# Side-chain changes in a nanobody against a DUF6883 domain-containing protein

The target is a DUF6883 domain-containing protein from Cytophagales, or possibly one domain of it.

Target sequence: MLRIDGKVIIESRKITEYLLIWKAESDKSAFLQRLGYSLDNWQELEADIRYIIAEGSAIYSRPAPFGGDLYQVKGTLRNFGVITVWLYLAEPTSWRFVTLFPQKS

Starting nanobody, numbered sequentially rather than by an antibody scheme: EVQLLESGGGEVQPGGSLRLSCAASGFTFSRSDMSWYRQAPGKQREWVSVIDSAGRTKYAESVKGRFTISRDNAKNTLYLQMSSLRAEDTAVYYCVRLHDPNLLHFHDSFGYWGQGTLVTVKP

Modelled complex:
């Protein structure tokens, strides 16, 4: 899979209730806050994630546990490297955002 | 506050059985996806089983046919019935609340873990 086409779904609750909410373990919010994202501008994070998949290439990762396949798309958030994870479904073609994590190479 | 409290671990002979429980509080259990993970000494945490809010289940190949995950939404409790236990099943077992069942292999994206319960299968 080289470029993403079809419907791109980023649930707002994935951003406002998961990514940007502090957790004692596996926290994403401190990392994202350092890049300038918070609940006050969560739509900017959504837009930047959407840009990553729109401009990136999907790399197959593994089968999804309850149907579909998981893919990774590398990109940047505010010039910081990240890997985004997406659920691909074929009929109809859709890409649903799952998570992201920082990349350092 | 989210709390996940595992119990039911102990020592068992090869071929034996144990039932693990995880008491959950601080969130809407019936709408959450839940999972068991384990970590043997010196090894990475590995996925064991998942059950989503609709009751669908999946198992790691290494435990398929021997372990059964279940949930009791009235009691806010997750279970793992383990049978035909082997030495390689020795590990600390963790109850995990998942934000998305598609996260089950992305350990650094989980929200909440229990403190674990030790299962020792004697050699």
């Amino acid at each position: 899979m080289l470029r993403i086409d079809g419907k791109v779904i980023i649930e707002s609750r994935k951003i406002t209730e998961y990514l940007l909410i502090w957790k004692a373990e596996s926290d994403k919010s401190a990392f994202l806050q350092r890049l300038g994202y918070s609940l006050d501008n969560w739509q900017e994070l959504e837009a930047d994630i959407r840009y990553i998949i729109a401009e990136g290439s999907a790399i197959y990762s593994r089968p999804a546990p309850f149907g579909g396949d998981l893919y990774q798309v590398k990109g940047t958030l505010r010039n910081f490297g990240v890997i985004t994870v997406w659920l691909y479904l074929a009929e109809p073609t859709s890409w649903r955002f799952v998570t992201l994590f920082p990349q350092k190479s | 506050e989210v709390q996940l409290l595992e119990s039911g671990g102990g020592e068992v002979q090869p071929g034996g059985s144990l039932r693990l429980s995880c008491a959950a509080s601080g969130f809407t259990f019936s709408r959450s996806d839940m999972s068991w993970y384990r970590q043997a000494p010196g090894k990475q945490r590995e996925w064991v089983s998942v059950i989503d809010s609709a009751g669908r289940t999946k198992y790691a190949e290494s435990v398929k046919g021997r372990f059964t995950i279940s949930r009791d939404n009235a009691k806010n409790t997750l279970y793992l019935q383990m049978s035909s236990l082997r030495a390689e099943d020795t590990a600390v077992y963790y109850c995990v609340r998942l934000h998305d069942p598609n996260l089950l292999h992305f350990h650094d994206s989980f929200g909440y873990w229990g403190q674990g319960t030790l299962v020792t299968v004697k050699p």

All structures and outcomes here are computed predictions, untested by experiment.

## 1. N102->Y + F110->N

In the binder's CDR3, N102 rests against target L70 and V98, while F110 only grazes target K23, E25 and S26. What is the effect of N102->Y + F110->N on binding?

Prediction: Strongly negative. The variant cannot be placed on the target with confidence. Tyrosine may be too large for position 102, but the effects of the two changes cannot be separated.

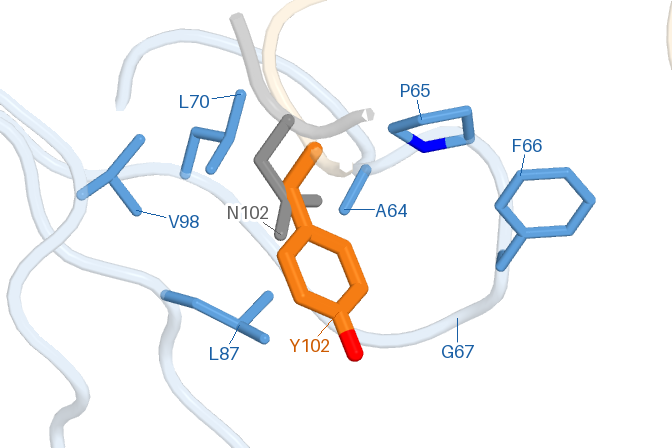
N102->Y, with the old side chain in gray, the new one in orange and target residues, including L70, L87 and V98, in blue. In every panel, a dashed line is a polar contact in that particular model; the description keeps to bonds found in a majority of the models.

## 2. D108->A + G111->H

Binder D108 lightly brushes target S26 and K28, and G111, also in CDR3, makes no lasting contact. Does the D108->A + G111->H variant hold onto the target as well as the starting design?

Prediction: Yes, about as well, and the changes are not kept. Neither new residue engages the target. Binder R45 loses its salt bridge to target E25 while contacts form elsewhere in CDR3. In this pose, the aspartate seems to contribute little.

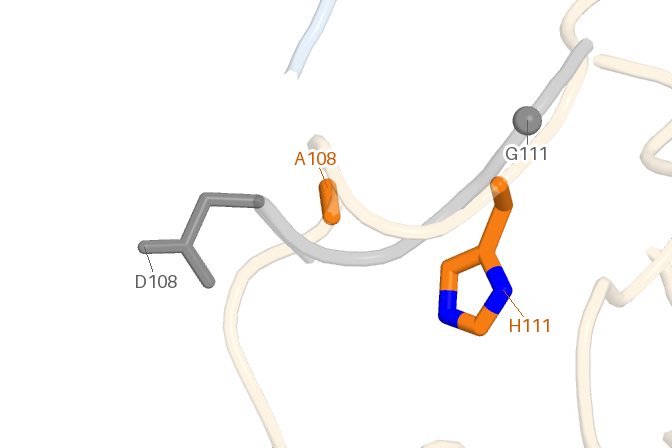
D108->A + G111->H, with the old binder laid onto the new pose and no target residue close enough to draw.

## 3. H107->W

H107 in CDR3 makes a backbone hydrogen bond to S26 in a target loop. How does H107->W affect the thermodynamic favourability of binding?

Prediction: It goes down, and no reliable pose emerges. A backbone bond needs no particular side chain, but a bulky indole may keep the loop from settling where that bond can form.

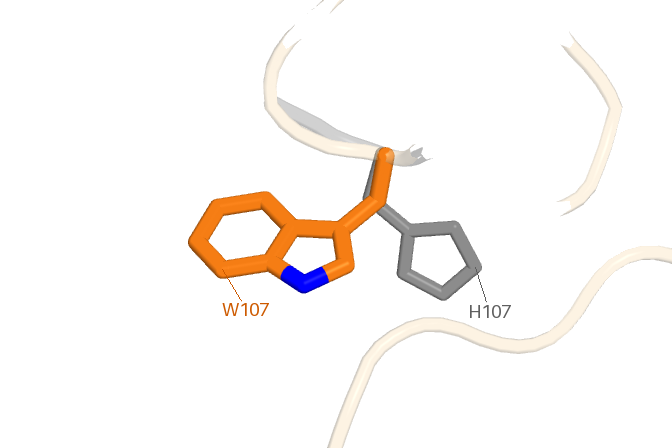
H107->W, with no target residue near enough to show.

## 4. N102->V

Binder N102 lies against L70 and V98, hydrophobic residues on the target's strands. True or false: N102->V would boost affinity.

Prediction: False; affinity goes down, and the pose becomes uncertain. Valine is similar in size to asparagine, so the position may depend on the polar amide or dislike branching close to the backbone.

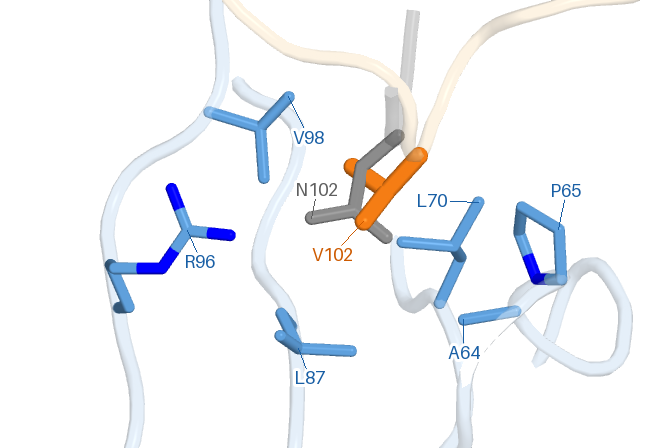
N102->V near target L70, L87, R96 and V98.

## 5. N102->W

The starting design is still the best so far, with its N102 beside target L70 and V98. What is the expected affinity change for N102->W?

Prediction: A large decrease, again without a dependable pose. Taken with valine and tyrosine, this suggests that the site suits a compact polar residue despite its hydrophobic neighbours.

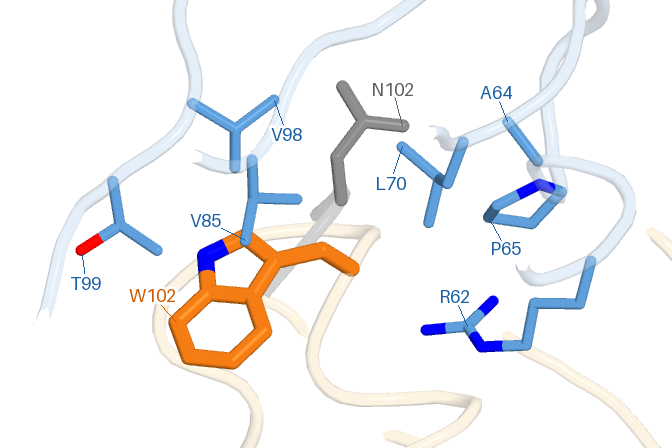
N102->W among target residues including R62, L70, V85 and V98.

## 6. F106->Y

F106 in CDR3 sits against target strand residues L70 and V85. What is the effect of F106->Y on binding?

Prediction: Positive. Y106 packs against target V85 and F101 and forms a hydrogen bond to target S61. Tyrosine probably helps by preserving aromatic packing while offering a hydroxyl to the polar edge of this patch. The change is carried forward.

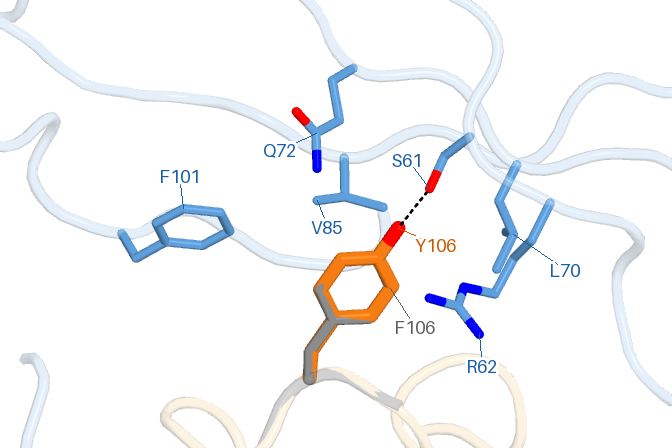
F106->Y with target S61, L70, V85 and F101 nearby.

## 7. D33->L + H105->W

D33 in CDR1 has no stable contact with the target, and H105 in CDR3 leans on target R62. Does the D33->L + H105->W variant hold on as well as the best design so far?

Prediction: Yes, and even better, so both changes stay. W105 spans target R62 and P65, while L33 just reaches target F66. The larger ring may be what helps, though neither change is tested alone.

The pose also shifts. Binder D108 gains a hydrogen bond to target Y18, binder Y106 loses its bond to target S61, and binder F110 now lies against the target's helical residues R13, K14, E17 and Y18.

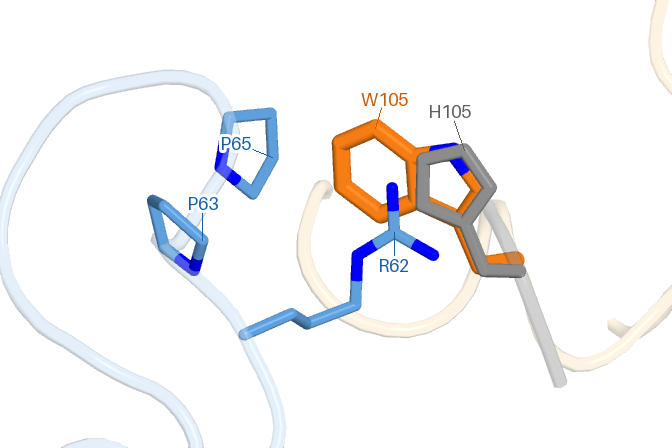
H105->W beside target R62, P63 and P65.

## 8. F110->H

Binder F110 covers the helical patch of target R13, K14, E17 and Y18. What does F110->H do to the favourability of binding?

Prediction: It goes down sharply. H110 leaves the helix and only skims target K23, E25 and S26. A smaller, more polar ring is probably a poor match for the target's tyrosine and the aliphatic stems of its charged residues.

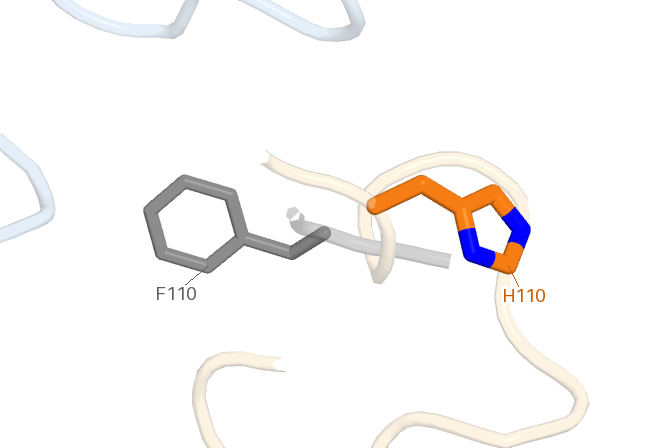
F110->H, with the old binder superimposed on the new pose and no target residue within drawing range.

## 9. D108->Q

Binder D108 now forms a salt bridge with target K23 and a hydrogen bond to Y18, and it nestles against Y18 and S26. True or false: D108->Q would raise affinity.

Prediction: False; affinity falls. Q108 keeps no steady hold on the target. Glutamine is longer and uncharged, so it cannot replace the salt bridge and probably fits the site less well.

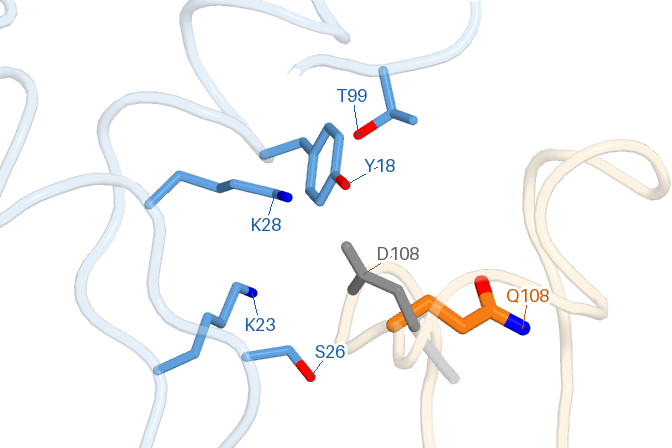
D108->Q near target Y18, K23, S26 and K28.

## 10. H99->F

In the current pose, H99 in CDR3 makes only glancing contact with target R13. What affinity change is expected from H99->F?

Prediction: An increase, and this becomes the best design so far. F99 packs against target R13, and binder K58 and W105 gain hydrogen bonds to the target backbone at P65 and P63, respectively, though some other contacts lapse. A more hydrophobic residue here may help CDR3 settle.

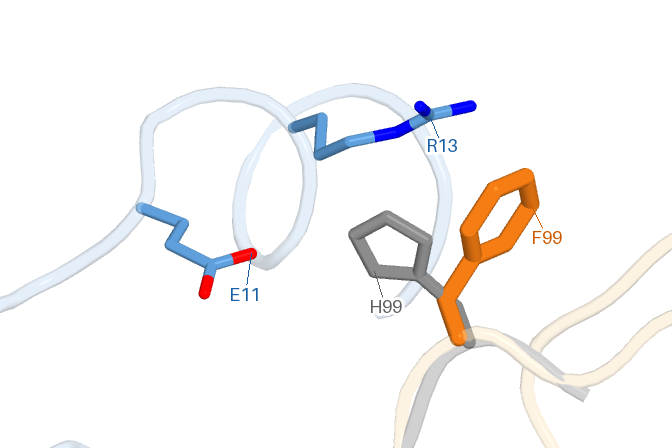
H99->F next to target E11 and R13.

## 11. H107->G + F110->G

Binder H107 has its backbone hydrogen bond to target S26, and binder F110 lies on the target helix. What effect does H107->G + F110->G have on binding?

Prediction: A strongly negative one. G107 keeps the backbone bond, but G110 scarcely reaches target Y18 and K23. Losing the phenyl ring is a likely cause, although the paired glycines could also loosen the loop.

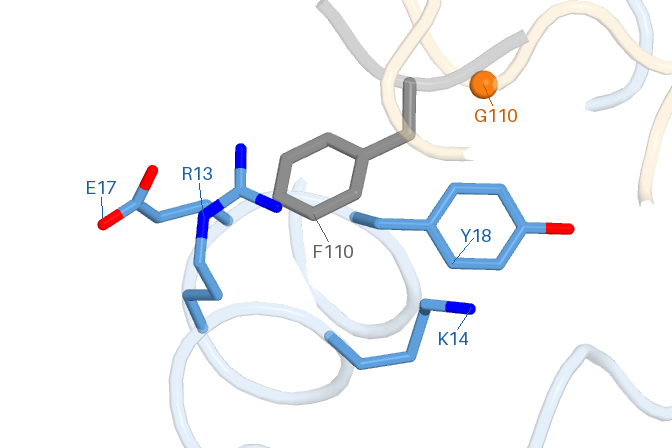
F110->G facing target R13, K14, E17 and Y18.

## 12. F110->I

The best design so far still has F110 against target R13, K14, E17 and Y18. Does the F110->I variant hold on just as well?

Prediction: No, it holds on far less well. I110 trades the helix for a backbone hydrogen bond to target S26, and binder D108 loses its bond to target Y18. Binder F99 spreads onto the helix without making up the loss. Hydrophobicity alone seems insufficient at 110, where a flat ring may matter.

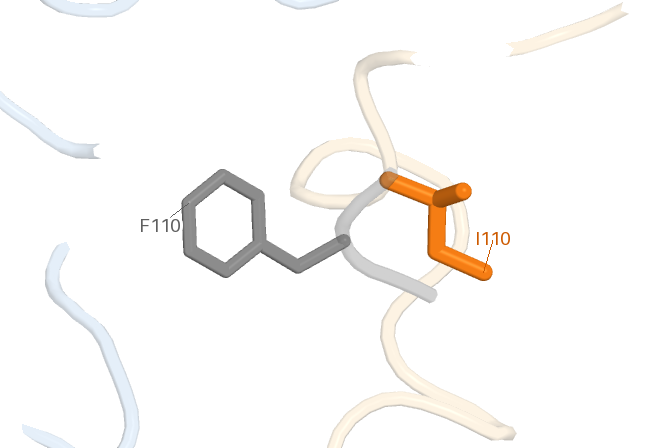
F110->I, with the old binder overlaid on the new pose and no target residue close enough to appear.

## 13. W105->Y + F110->N

Binder W105 contacts target R62 and P65 and donates a hydrogen bond to the backbone of P63, while binder F110 covers the helix. How is the favourability of binding affected by W105->Y + F110->N?

Prediction: It drops steeply. Y105 touches target R62, P65 and L70 but lacks the backbone bond, and N110 retains only target Y18. The other variants at 110 suggest that this position could explain the drop, leaving the cost of Y105 unknown.

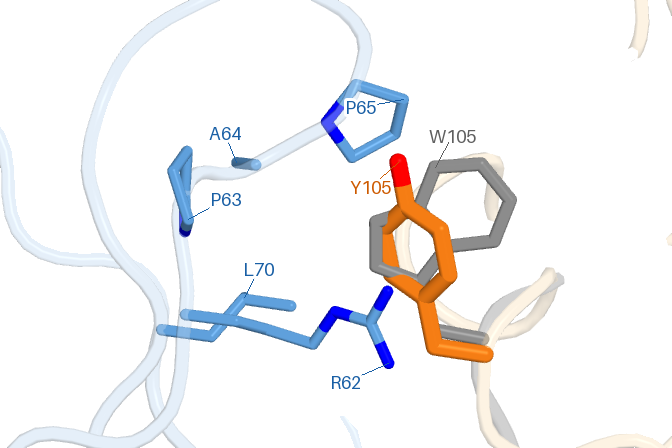
W105->Y alongside target R62, P63, P65 and L70.

## 14. K58->I

K58 in CDR2 lies along target loop residues P65 and F66 and forms a hydrogen bond to the P65 backbone. True or false: K58->I would improve affinity.

Prediction: True, affinity goes up, and the change is kept. I58 touches only target F66, so the contacts alone do not explain the gain. Placing a nonpolar side chain beside that ring may cost less than partly burying a charged lysine.

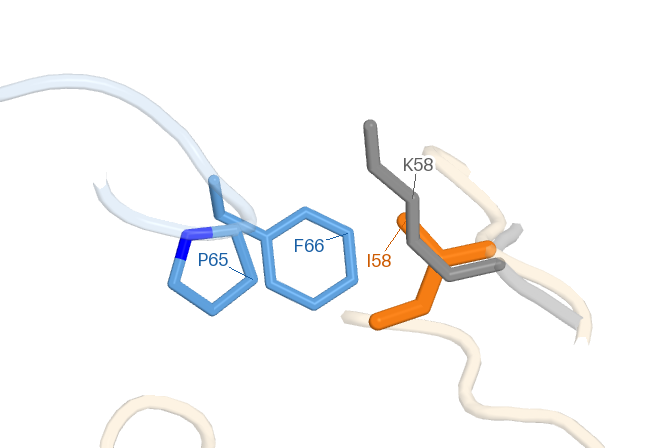
K58->I beside target P65 and F66.

## 15. V50->F + D108->R

V50 in CDR2 touches target F66, and binder D108 bonds with target Y18 and K23. What is the expected affinity change for V50->F + D108->R?

Prediction: A large decrease, with a shifted pose. F50 still meets target F66, but R108 merely brushes target S26. Reversing the charge beside the target's lysine is a plausible cause, though added bulk at 50 may contribute.

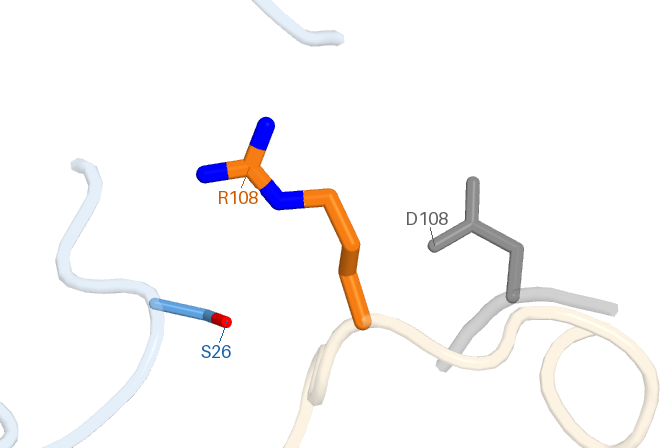
D108->R near target S26, with the old binder laid onto the new pose.

## 16. F99->M

Binder F99 rests on R13 of the target helix. What is the effect of F99->M on binding?

Prediction: Neutral, so F99 stays. M99 hardly touches target R13, much like the earlier histidine, yet does about as well as phenylalanine. Nonpolar character may therefore matter more here than that particular contact.

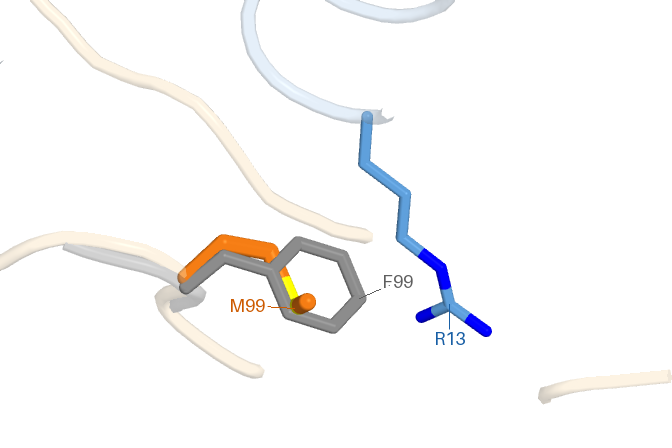
F99->M next to target R13.

## 17. D108->P

Binder D108 sits against target Y18 and S26 and pairs with target K23. Does the D108->P variant keep as good a hold on the target?

Prediction: No, its hold is much weaker. P108 only grazes target S26, and binder H107 and W105 lose their hydrogen bonds to target S26 and P63. Besides removing the charge, proline probably distorts the neighbouring backbone.

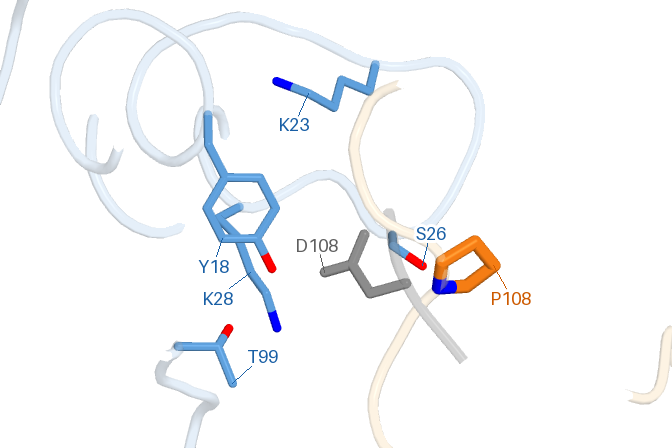
D108->P with target Y18, K23, S26 and K28 nearby.

## 18. D108->V

Binder D108 both packs against target Y18 and makes polar bonds to Y18 and K23. How does D108->V alter the favourability of binding?

Prediction: It goes down. V108 still lies against target Y18, but the hydrogen bond and salt bridge are gone. Packing alone apparently cannot replace the carboxylate.

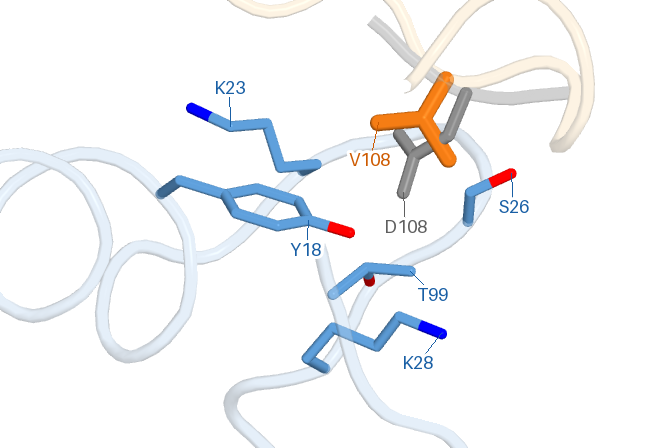
D108->V near target Y18, K23 and S26.

## 19. D108->G

Glycine would remove the side chain with which binder D108 engages target Y18, K23 and S26. True or false: D108->G would boost affinity.

Prediction: False; affinity declines. G108 makes no persistent contact, and a new one between binder Y106 and target T99 does not compensate. As with glutamine and valine, the missing carboxylate is the likely reason.

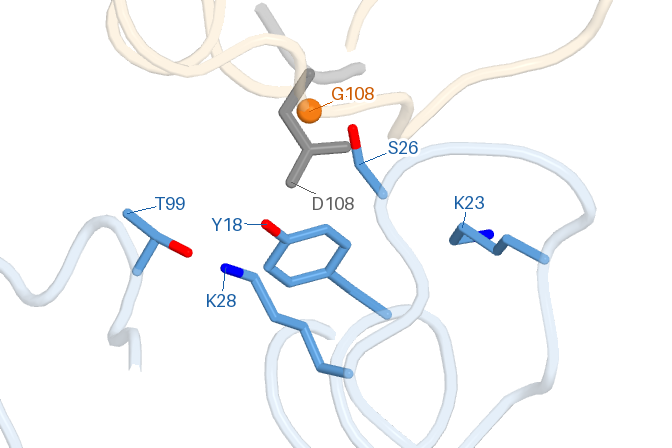
D108->G with target Y18, K23, S26 and T99.

## What this target wants from a binder

The best design overall carries D33->L + K58->I + H99->F + H105->W + F106->Y. It is predicted to bind far better than the start, with a confidently modelled interface.

Final sequence: EVQLLESGGGEVQPGGSLRLSCAASGFTFSRSLMSWYRQAPGKQREWVSVIDSAGRTIYAESVKGRFTISRDNAKNTLYLQMSSLRAEDTAVYYCVRLFDPNLLWYHDSFGYWGQGTLVTVKP

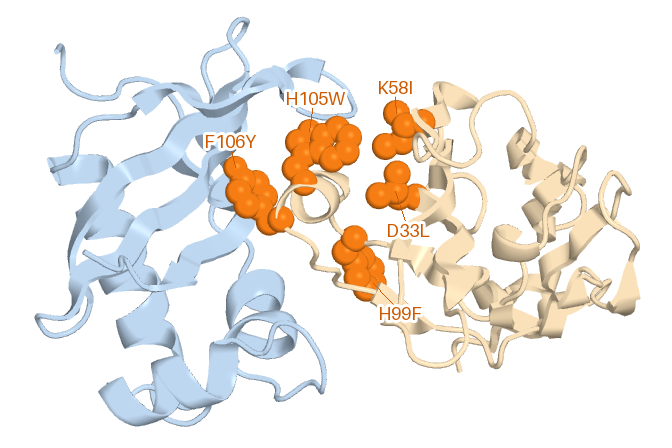
The whole final complex, with the target in pale blue, the binder in pale orange and side chains that differ from the start as orange spheres.

The predictions favor an interface carried mainly by CDR3. Against the target helix, they favor phenylalanine at binder position 110, aspartate at 108 to pair with target Y18 and K23, and a nonpolar residue such as phenylalanine or methionine at 99. The aspartate seems to matter only once the pose brings it to those partners.

On the target's strands, they favor tyrosine at binder position 106 and the compact asparagine at 102. Tryptophan at 105 fits against target R62 and P65, although its benefit is never separated from that of binder L33. Around target F66, where binder V50, D52, R56 and P101 gather, isoleucine is preferred to lysine at 58.

The predictions argue against valine or large rings at binder position 102, tryptophan at 107, and smaller or more polar replacements for F110. In the final pose they also disfavor giving up the aspartate at 108, especially for proline and possibly for a positive charge.